# Side-chain replacements in an antibody Fv against a PepSY-like protein

A lysine on a helix of the target lay where the two antibody chains met, forming a salt bridge with VH and a backbone hydrogen bond with VL. The target was a putative beta-lactamase-inhibitor-like, PepSY-like protein from Sphingobacteriaceae, and the site comprised this helical surface and the loops beside it. All structures and binding outcomes described here were computational estimates, and none was measured.

Target sequence: MMKNTFKILPALLLFSASLHASPPNRFDEEVVMSTTLFDHKPVVQVSLPKTALAFIQKHFGKTAVREVKAKKSPTPQGTFYEVKLADDTEIDFGKAGNWIEAKAEEPNKLPTSFFPGAIQAYLKKKFSGIGVESIDKSAAGYKLELTNDTKLYFNANGGFLRKKK

Starting Fv: VH: QVQLVQSGAEVKKPGSSVKVSCKASGYTFTDYILHWVRQAPGQGLEWMGIILPTLNFIYYNQRFKGRVTITADESTSTAYMELSSLRSEDTAVYYCARDDTVADTILYWGQGTLVTVSS VL: DIVMTQTPLSLSVTPGQPASISCRSSQSVLNSDGNTMLHWYLQKPGQSPQLLIYKVSNRLSGVPDRFSGSGSGTDFTLKISRVEAEDVGVYYCMQSLTALSTFGQGTKLEIK

Modelled complex:
Amino acid sequence: MMKNTFKILPALLLFSASLHASPPNRFDEEVVMSTTLFDHKPVVQVSLPKTALAFIQKHFGKTAVREVKAKKSPTPQGTFYEVKLADDTEIDFGKAGNWIEAKAEEPNKLPTSFFPGAIQAYLKKKFSGIGVESIDKSAAGYKLELTNDTKLYFNANGGFLRKKK
Amino acid sequence: QVQLVQSGAEVKKPGSSVKVSCKASGYTFTDYILHWVRQAPGQGLEWMGIILPTLNFIYYNQRFKGRVTITADESTSTAYMELSSLRSEDTAVYYCARDDTVADTILYWGQGTLVTVSS
Amino acid sequence: DIVMTQTPLSLSVTPGQPASISCRSSQSVLNSDGNTMLHWYLQKPGQSPQLLIYKVSNRLSGVPDRFSGSGSGTDFTLKISRVEAEDVGVYYCMQSLTALSTFGQGTKLEIK
Repeated sequence: MMKNTFKILPALLLFSASLHASPPNRFDEEVVMSTTLFDHKPVVQVSLPKTALAFIQKHFGKTAVREVKAKKSPTPQGTFYEVKLADDTEIDFGKAGNWIEAKAEEPNKLPTSFFPGAIQAYLKKKFSGIGVESIDKSAAGYKLELTNDTKLYFNANGGFLRKKK
Repeated sequence: QVQLVQSGAEVKKPGSSVKVSCKASGYTFTDYILHWVRQAPGQGLEWMGIILPTLNFIYYNQRFKGRVTITADESTSTAYMELSSLRSEDTAVYYCARDDTVADTILYWGQGTLVTVSS
Repeated sequence: DIVMTQTPLSLSVTPGQPASISCRSSQSVLNSDGNTMLHWYLQKPGQSPQLLIYKVSNRLSGVPDRFSGSGSGTDFTLKISRVEAEDVGVYYCMQSLTALSTFGQGTKLEIK
């Protein structure tokens, strides 16, 4: 039998008297360069869905997670979580852990193992030997950007729609 | 067969730290989420944190506010949980536990480690 | 955090009679693969917790068929059709949607 006695204390009296003007956010850029500090401290303070972790492990498993941010004002079907991997690959996930967007940082390219099969087949047939830099998923379908700057558009079923250079 | 074997019971004084070990066998240690969960006497289960070694992903229950450190030694297939600044209310059985990929939840539990914090 | 709320917190049941335990989550625990990440554990006296039912209604191999789970949305139920002496312990619901997994408060089942 468990009884949790909690005392409700009225008034958390936090009076902030900070008079200091905030400096420009230039320090944010320098914090990005401190990757060697991850050896002994928590890297992530956001509760990422476990299916997103499994996705990363399955498709990007040789690359550690560097950062997870929760998006402040997400749309219901849009990005809730922004993940950056140690190789600067960025992956966006929805609230339920579904992937939304992925982008590799040069000179890397995305694995294609999570792309719809029809898109994988199209790339193998038409763009063999050319990598994918980014993929963006929406209700309308898929947008890819290849490492040669070609943009490809597919419908929601993975059917090819158009190419744009 | 998956096994998780924890270090033995400990008696600690307030203000000290405890480090509980969890030796894993029967699976690829780095590929699975390992949880730390505690249970105060007569109380429910309280989740403390996780580690997924392949991704260097560690996440803590913020209730512990930096008092918990979870680490892993891949070469020995051993995870560790260290709780610092111990208080009497930290008296509990501490479990390590592993996720299962079919059930997508904890399936395998260590035997538990009793930590008693008393003056 | 996703809060899991169990009712009742204690049950005393005559052997052979049914038992029912409710669990409510503070938000959806529906995963992107269509599975609802709501599970039930039993902790028998002196033992580590053990999984009974995963993803709402799937019995783990070896769990007697007198245990069943149901529910949708944020409301879930564990039922024991005929309680036996070996069913004594504390039952927990648990969500595993997020890396921060959370447990209900527990429901202690006793035999009259």

Residues are numbered sequentially along each chain rather than by an antibody scheme, and binder residues carry the label VH or VL. Each variant was built on, and compared with, the parent sequence, meaning the best design up to that point.

## CDR-H2 and CDR-L3 along the target helix

VH p.Thr54Ser shortened a CDR-H2 threonine that only grazed target Gln57 and Gly61. Predicted affinity was essentially unchanged, and the parent sequence was kept. The serine formed a hydrogen bond with target Gln57, but such a bond may gain little when water can satisfy both partners equally well.

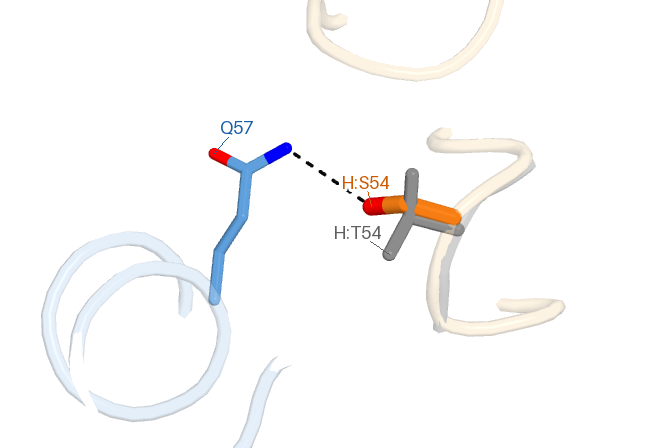
VH p.Thr54Ser beside target Gln57, with the old side chain in gray, the new one in orange and the target in blue. Each close-up shows one of several predicted models, with close polar atoms joined by dashes; the discussion ignores those that don't recur across predictions.

In CDR-L3, VL p.Leu97Phe replaced a leucine whose contact was a main-chain hydrogen bond to the backbone of target Lys50, the lysine between the chains. This variant was predicted to bind more tightly and became the parent sequence. Phenylalanine kept the bond and also rested against target Pro49 and Ala96. Aromatic rings pair well with proline, and the added nonpolar contact probably outweighed the loss of a hydrogen bond from the VL Ser32 side chain to the backbone of target Ala96.

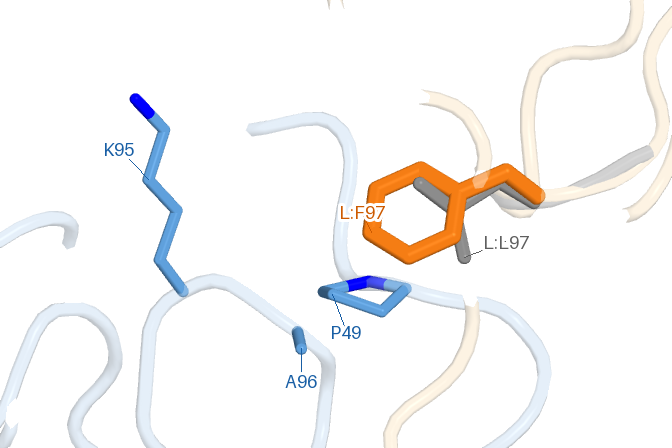
VL p.Leu97Phe with target Pro49, Lys95 and Ala96.

## The tip of CDR-H2 and the base of CDR-H3

VH p.Leu55Phe altered a leucine that sat among target Leu53, Ile56, Gln57 and Val65 and shared a backbone hydrogen bond with that valine. The predicted effect was strongly negative, and the leucine stayed. The complex could not be modelled reliably, so the new contacts were unknown. A rigid ring may have been too large for a space that suited a branched aliphatic side chain.

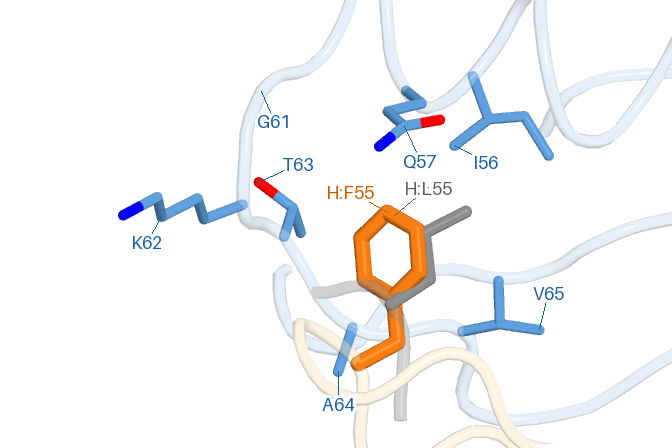
VH p.Leu55Phe superimposed on the earlier pose, near target Ile56, Gln57, Lys62 and Val65.

VH p.Asp99Arg reversed the charge of the CDR-H3 aspartate that formed the salt bridge with target Lys50. Predicted affinity fell sharply, and the variant was set aside. Here too, no dependable binding arrangement emerged. The likely cause was the exchange of an attractive charge pair for a repulsive one, perhaps made worse by the length of arginine.

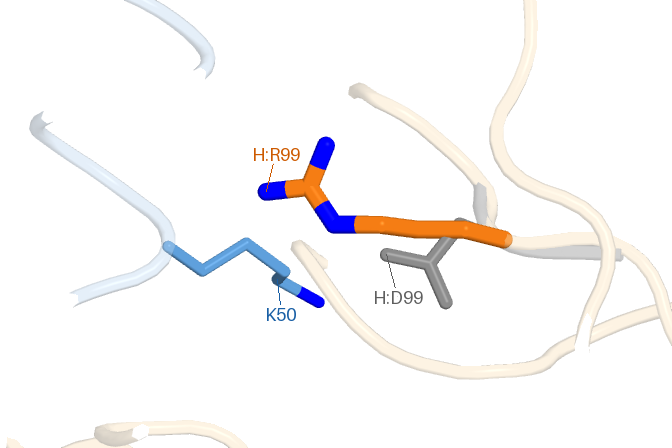
VH p.Asp99Arg superimposed on the earlier pose, next to target Lys50.

## The VL loops and the VH contacts at target Gln57

VL p.Leu30Ile + p.Phe97Leu changed a CDR-L1 leucine that brushed target Ala96, together with the ring lying against target Pro49 and Ala96. The pair was expected to hurt binding and was not retained. VL Ile30 remained marginal, while VL Leu97 kept only its backbone bond. The Fv shifted, gaining contacts with target Gln45 and Thr51 but losing a hydrogen bond between the VH Asp104 backbone and target Lys50. Removal of the ring was the more plausible cause, although an effect of the isoleucine could not be excluded.

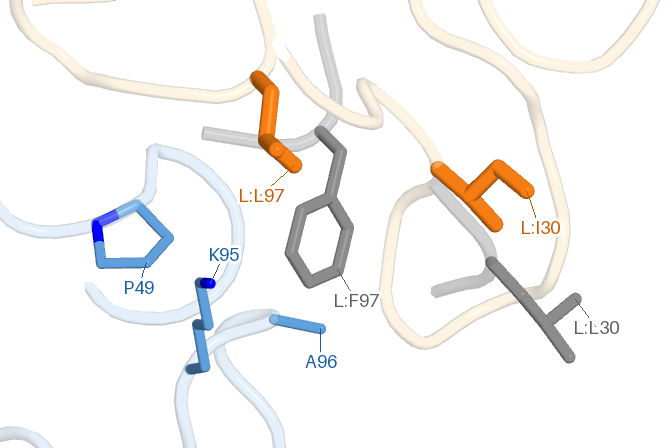
VL p.Leu30Ile + p.Phe97Leu with target Pro49, Lys95 and Ala96.

VL p.Asn31Tyr enlarged a CDR-L1 residue that leaned on target Thr51. The variant was predicted to bind more weakly, so asparagine remained. Tyrosine still touched the threonine and added a hydrogen bond to its backbone, and the contacts alone therefore did not explain the result. The Fv did move, possibly to accommodate the larger side chain.

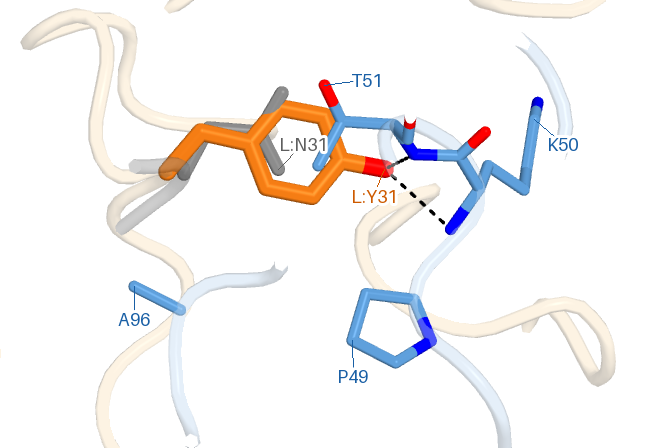
VL p.Asn31Tyr with target Pro49, Lys50, Thr51 and Ala96.

VH p.Asp31Tyr + VL p.Ser32Val involved both chains. The aspartate bonded to target Gln57 through its backbone, while the serine touched target Ala96 and Asn98 and shared a main-chain hydrogen bond with the alanine. The predicted effect was neutral, and neither replacement was adopted. In a shifted pose, VH Tyr31 preserved the backbone bond. VL Val32 lost its hydrogen bond but touched target Thr51 as well as Ala96 and Asn98, so extra packing may have offset that loss.

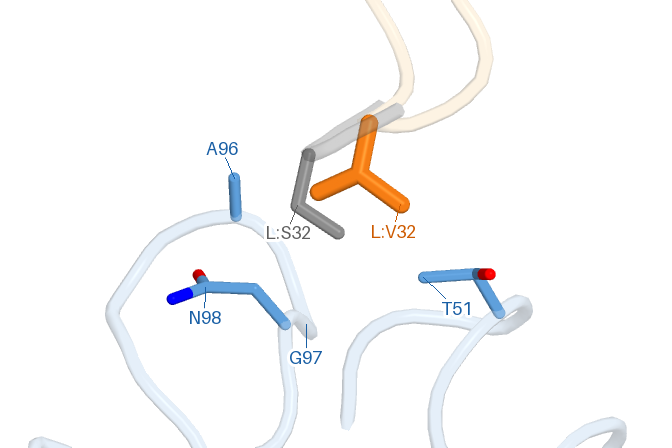
VL p.Ser32Val with target Thr51, Ala96, Gly97 and Asn98.

VH p.Thr54Trp + VL p.Asn31His placed rings at positions that, in the parent sequence, contacted target Gln57 and Thr51 respectively. Predicted affinity fell, and both replacements were dropped. The tryptophan lay against target Gln57 and hydrogen-bonded to it, while the histidine touched target Pro49, Lys50 and Thr51 and bonded to the lysine's backbone. The displaced Fv also reached target Val44 and Gln45 in new ways, but VH Asp31 and VH Leu55 lost target Gln57, and VH Phe57 lost target Leu53. These losses may have outweighed the gains, though neither replacement could be held responsible alone.

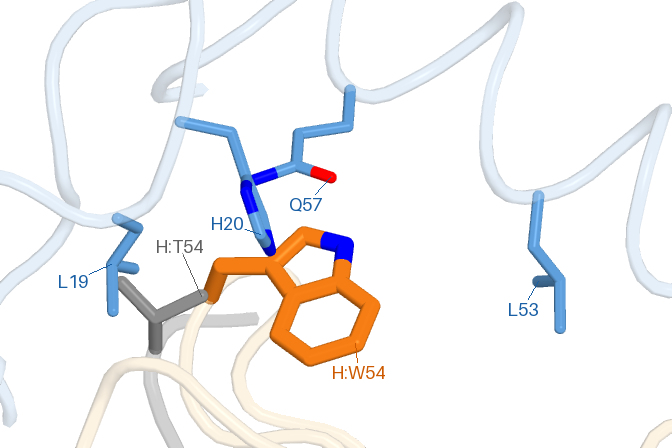
VH p.Thr54Trp with target Leu19, His20, Leu53 and Gln57.

## CDR-H1 and the face of the helix

VH p.Asp31Pro introduced proline where the aspartate's backbone bonded to target Gln57. It was expected neither to help nor to hurt, and the parent sequence stood. The bond survived a shift in pose, and VH Thr54 gained a hydrogen bond to the same glutamine. As the tyrosine had also suggested, a position that binds through its main chain could apparently accept very different side chains.

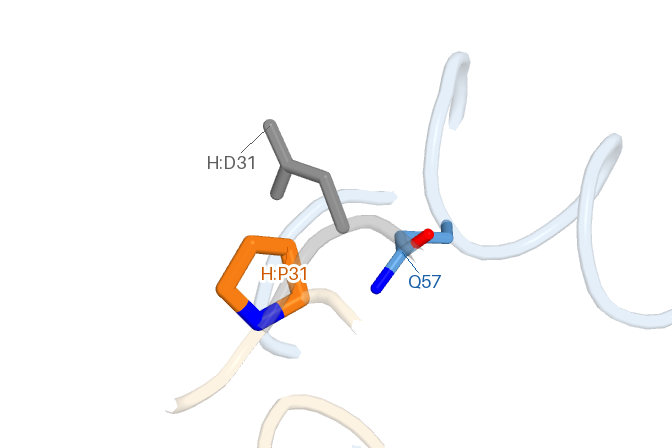
VH p.Asp31Pro beside target Gln57.

VH p.Ile33Phe replaced an isoleucine lying against target Lys50. Predicted affinity rose markedly, and the variant became the parent sequence. The ring spanned both Lys50 and Leu53 of the target. As the Fv resettled, VH Ile50 met target Lys50 and VL Thr98 met target Leu48, although the backbone bond from VH Asp104 was lost. Lysine has a long hydrocarbon stem beneath its charge, and phenylalanine probably covered this stem and the nearby leucine as a single nonpolar patch.

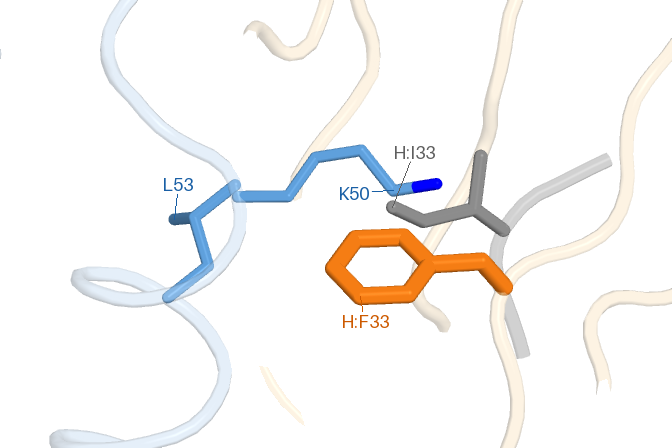
VH p.Ile33Phe with target Lys50 and Leu53.

VH p.Phe33Met + VL p.Phe97Leu exchanged the ring on target Lys50 and Leu53 and the ring on target Pro49 and Ala96 for nonaromatic side chains. The variant was predicted to bind far more weakly and was discarded. Methionine still reached both of its partners, whereas leucine kept only the backbone bond. Amid other rearrangements, VH Ile50 parted from target Lys50 and VH Asp104 regained its bond. The fall was larger than in the earlier variant carrying VL Leu97, hinting that flexible methionine was also an imperfect substitute for a ring, but the two effects were not separated.

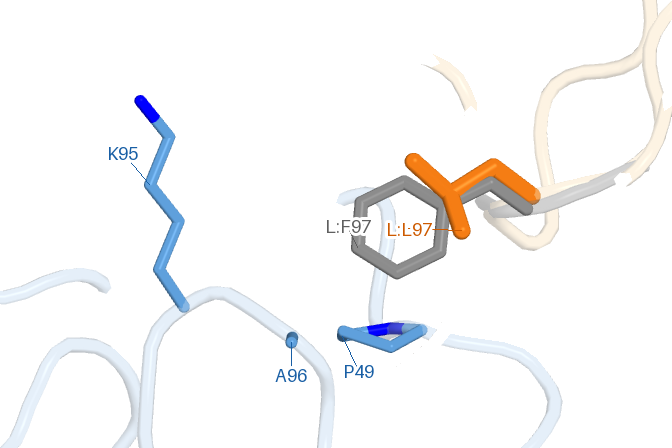
VL p.Phe97Leu with target Pro49, Lys95 and Ala96.

## CDR-H2 and the VL loops around the approach to the helix

VL p.Asp33Glu + p.Thr98Met lengthened a CDR-L1 aspartate that had no persistent target contact and a CDR-L3 threonine that touched target Leu48. The predicted effect was positive, and both entered the parent sequence. Glutamate hydrogen-bonded to target Thr51, and methionine lay along target Ser47, Leu48 and Pro49. With the accompanying shift, VH Ile58 formed a main-chain hydrogen bond with target Val44, and the framework residue VH Tyr60 met target Val43. Greater reach was a reasonable explanation at either position, but the benefit could be assigned only to the pair.

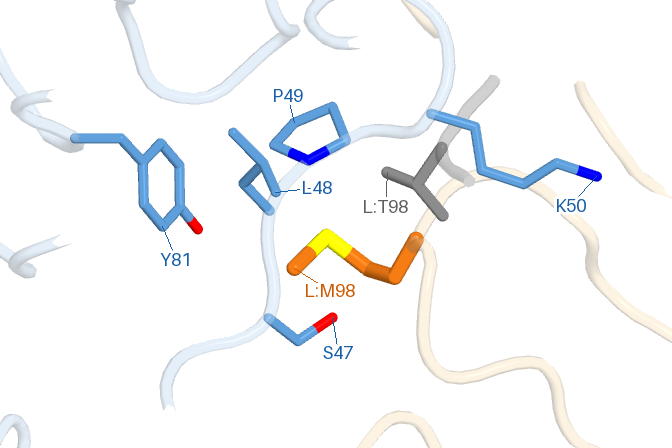
VL p.Thr98Met with target Ser47, Leu48, Pro49, Lys50 and Tyr81.

In CDR-H2, VH p.Leu52Thr + p.Thr54Lys changed a leucine resting on target Gln57 and a threonine that by now touched target Lys62. The combination was expected to hurt and was not carried forward. VH Thr52 only skimmed target Leu53 and Gln57, while VH Lys54 lay against target Gln57 and Gly61. The shifted pose restored the VH Asp104 bond but separated VH Leu55 from target Leu53 and VH Phe57 from target Leu48. Thinner hydrophobic packing, a new positive charge near target Lys62, or both may have been responsible.

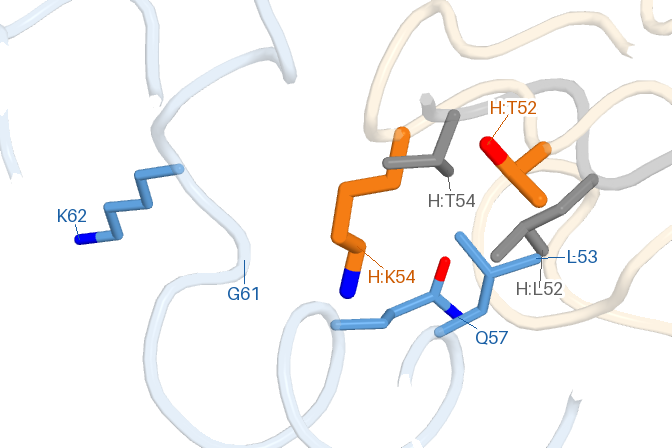
VH p.Leu52Thr + p.Thr54Lys with target Leu53, Gln57, Gly61 and Lys62.

VH p.Phe57Val shortened a side chain that bridged target Val44 and Leu48 in the loop and Leu53 in the helix. Predicted affinity fell, and phenylalanine was kept. Valine touched target Leu53 and Val65 but neither of those two loop partners. Although VH Tyr59 and VH Asp104 gained hydrogen bonds as the Fv moved, VH Ile58 and VH Tyr60 lost their hold on target Val44 and Val43. The ring therefore seemed to help seat CDR-H2 against this loop.

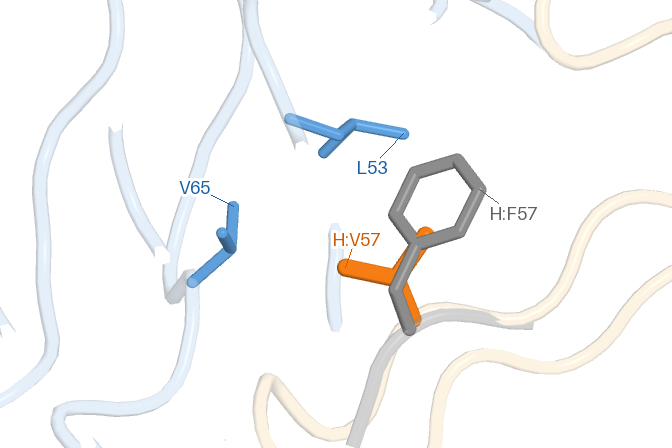
VH p.Phe57Val with target Leu53 and Val65.

VL p.Phe97Leu, this time alone, replaced the ring that covered target Pro49 and Ala96. The predicted effect was negative, leaving the parent sequence in place. The backbone bond to target Lys50 persisted, but both ring contacts disappeared and VL Met98 lost target Ser47. This isolated reversal supported the inference that the aromatic packing remained useful after the surrounding interface had changed.

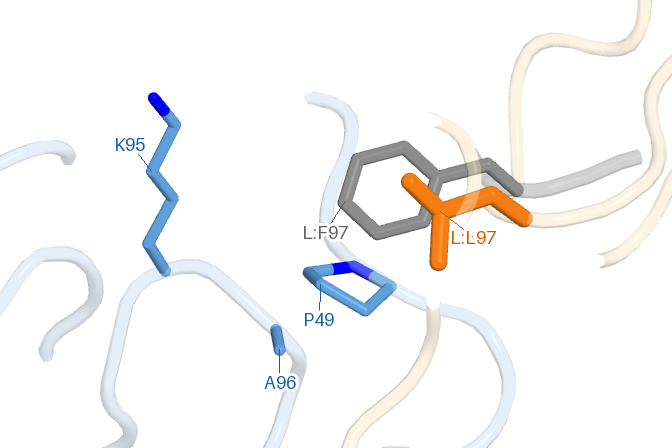
VL p.Phe97Leu beside target Pro49, Lys95 and Ala96.

## The interface as a whole

The best design overall carried VH p.Ile33Phe together with VL p.Asp33Glu + p.Leu97Phe + p.Thr98Met. It was predicted to bind far more tightly than the starting Fv, and its interface was modelled with confidence.

Final Fv: VH: QVQLVQSGAEVKKPGSSVKVSCKASGYTFTDYFLHWVRQAPGQGLEWMGIILPTLNFIYYNQRFKGRVTITADESTSTAYMELSSLRSEDTAVYYCARDDTVADTILYWGQGTLVTVSS VL: DIVMTQTPLSLSVTPGQPASISCRSSQSVLNSEGNTMLHWYLQKPGQSPQLLIYKVSNRLSGVPDRFSGSGSGTDFTLKISRVEAEDVGVYYCMQSFMALSTFGQGTKLEIK

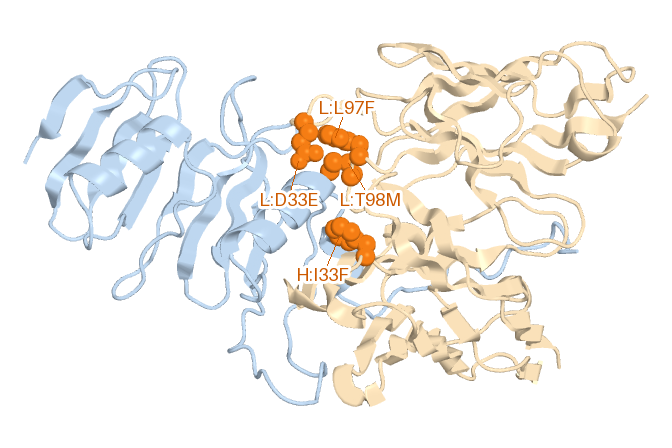
The final complex, with the target in pale blue, the binder in pale orange and the side chains that differ from the start as orange spheres.

The predictions favored a binder that engaged every part of target Lys50: an acidic VH Asp99 for its charge, an aromatic VH Phe33 across the lysine and target Leu53, and the CDR-L3 main chain for its backbone. Around this center they favored rings at VL Phe97, over target Pro49 and Ala96, and at VH Phe57, between target Val44, Leu48 and Leu53. An aliphatic VH Leu55 suited the space by target Ile56 and Val65. The longer VL Glu33 and VL Met98 were favored as a pair, reaching target Thr51 and the loop before the helix.

VH position 31 tolerated varied side chains, and VH position 54 accepted serine as readily as threonine. The predictions argued against a positive charge at VH position 99, a ring at VH position 55, and smaller aliphatic residues at VH position 57 or VL position 97. Both variants with a ring at VL position 31 also fared worse despite new contacts there. Added bulk was thus favored chiefly where it covered nonpolar target surface while leaving the salt bridge and the CDR-H2 packing intact.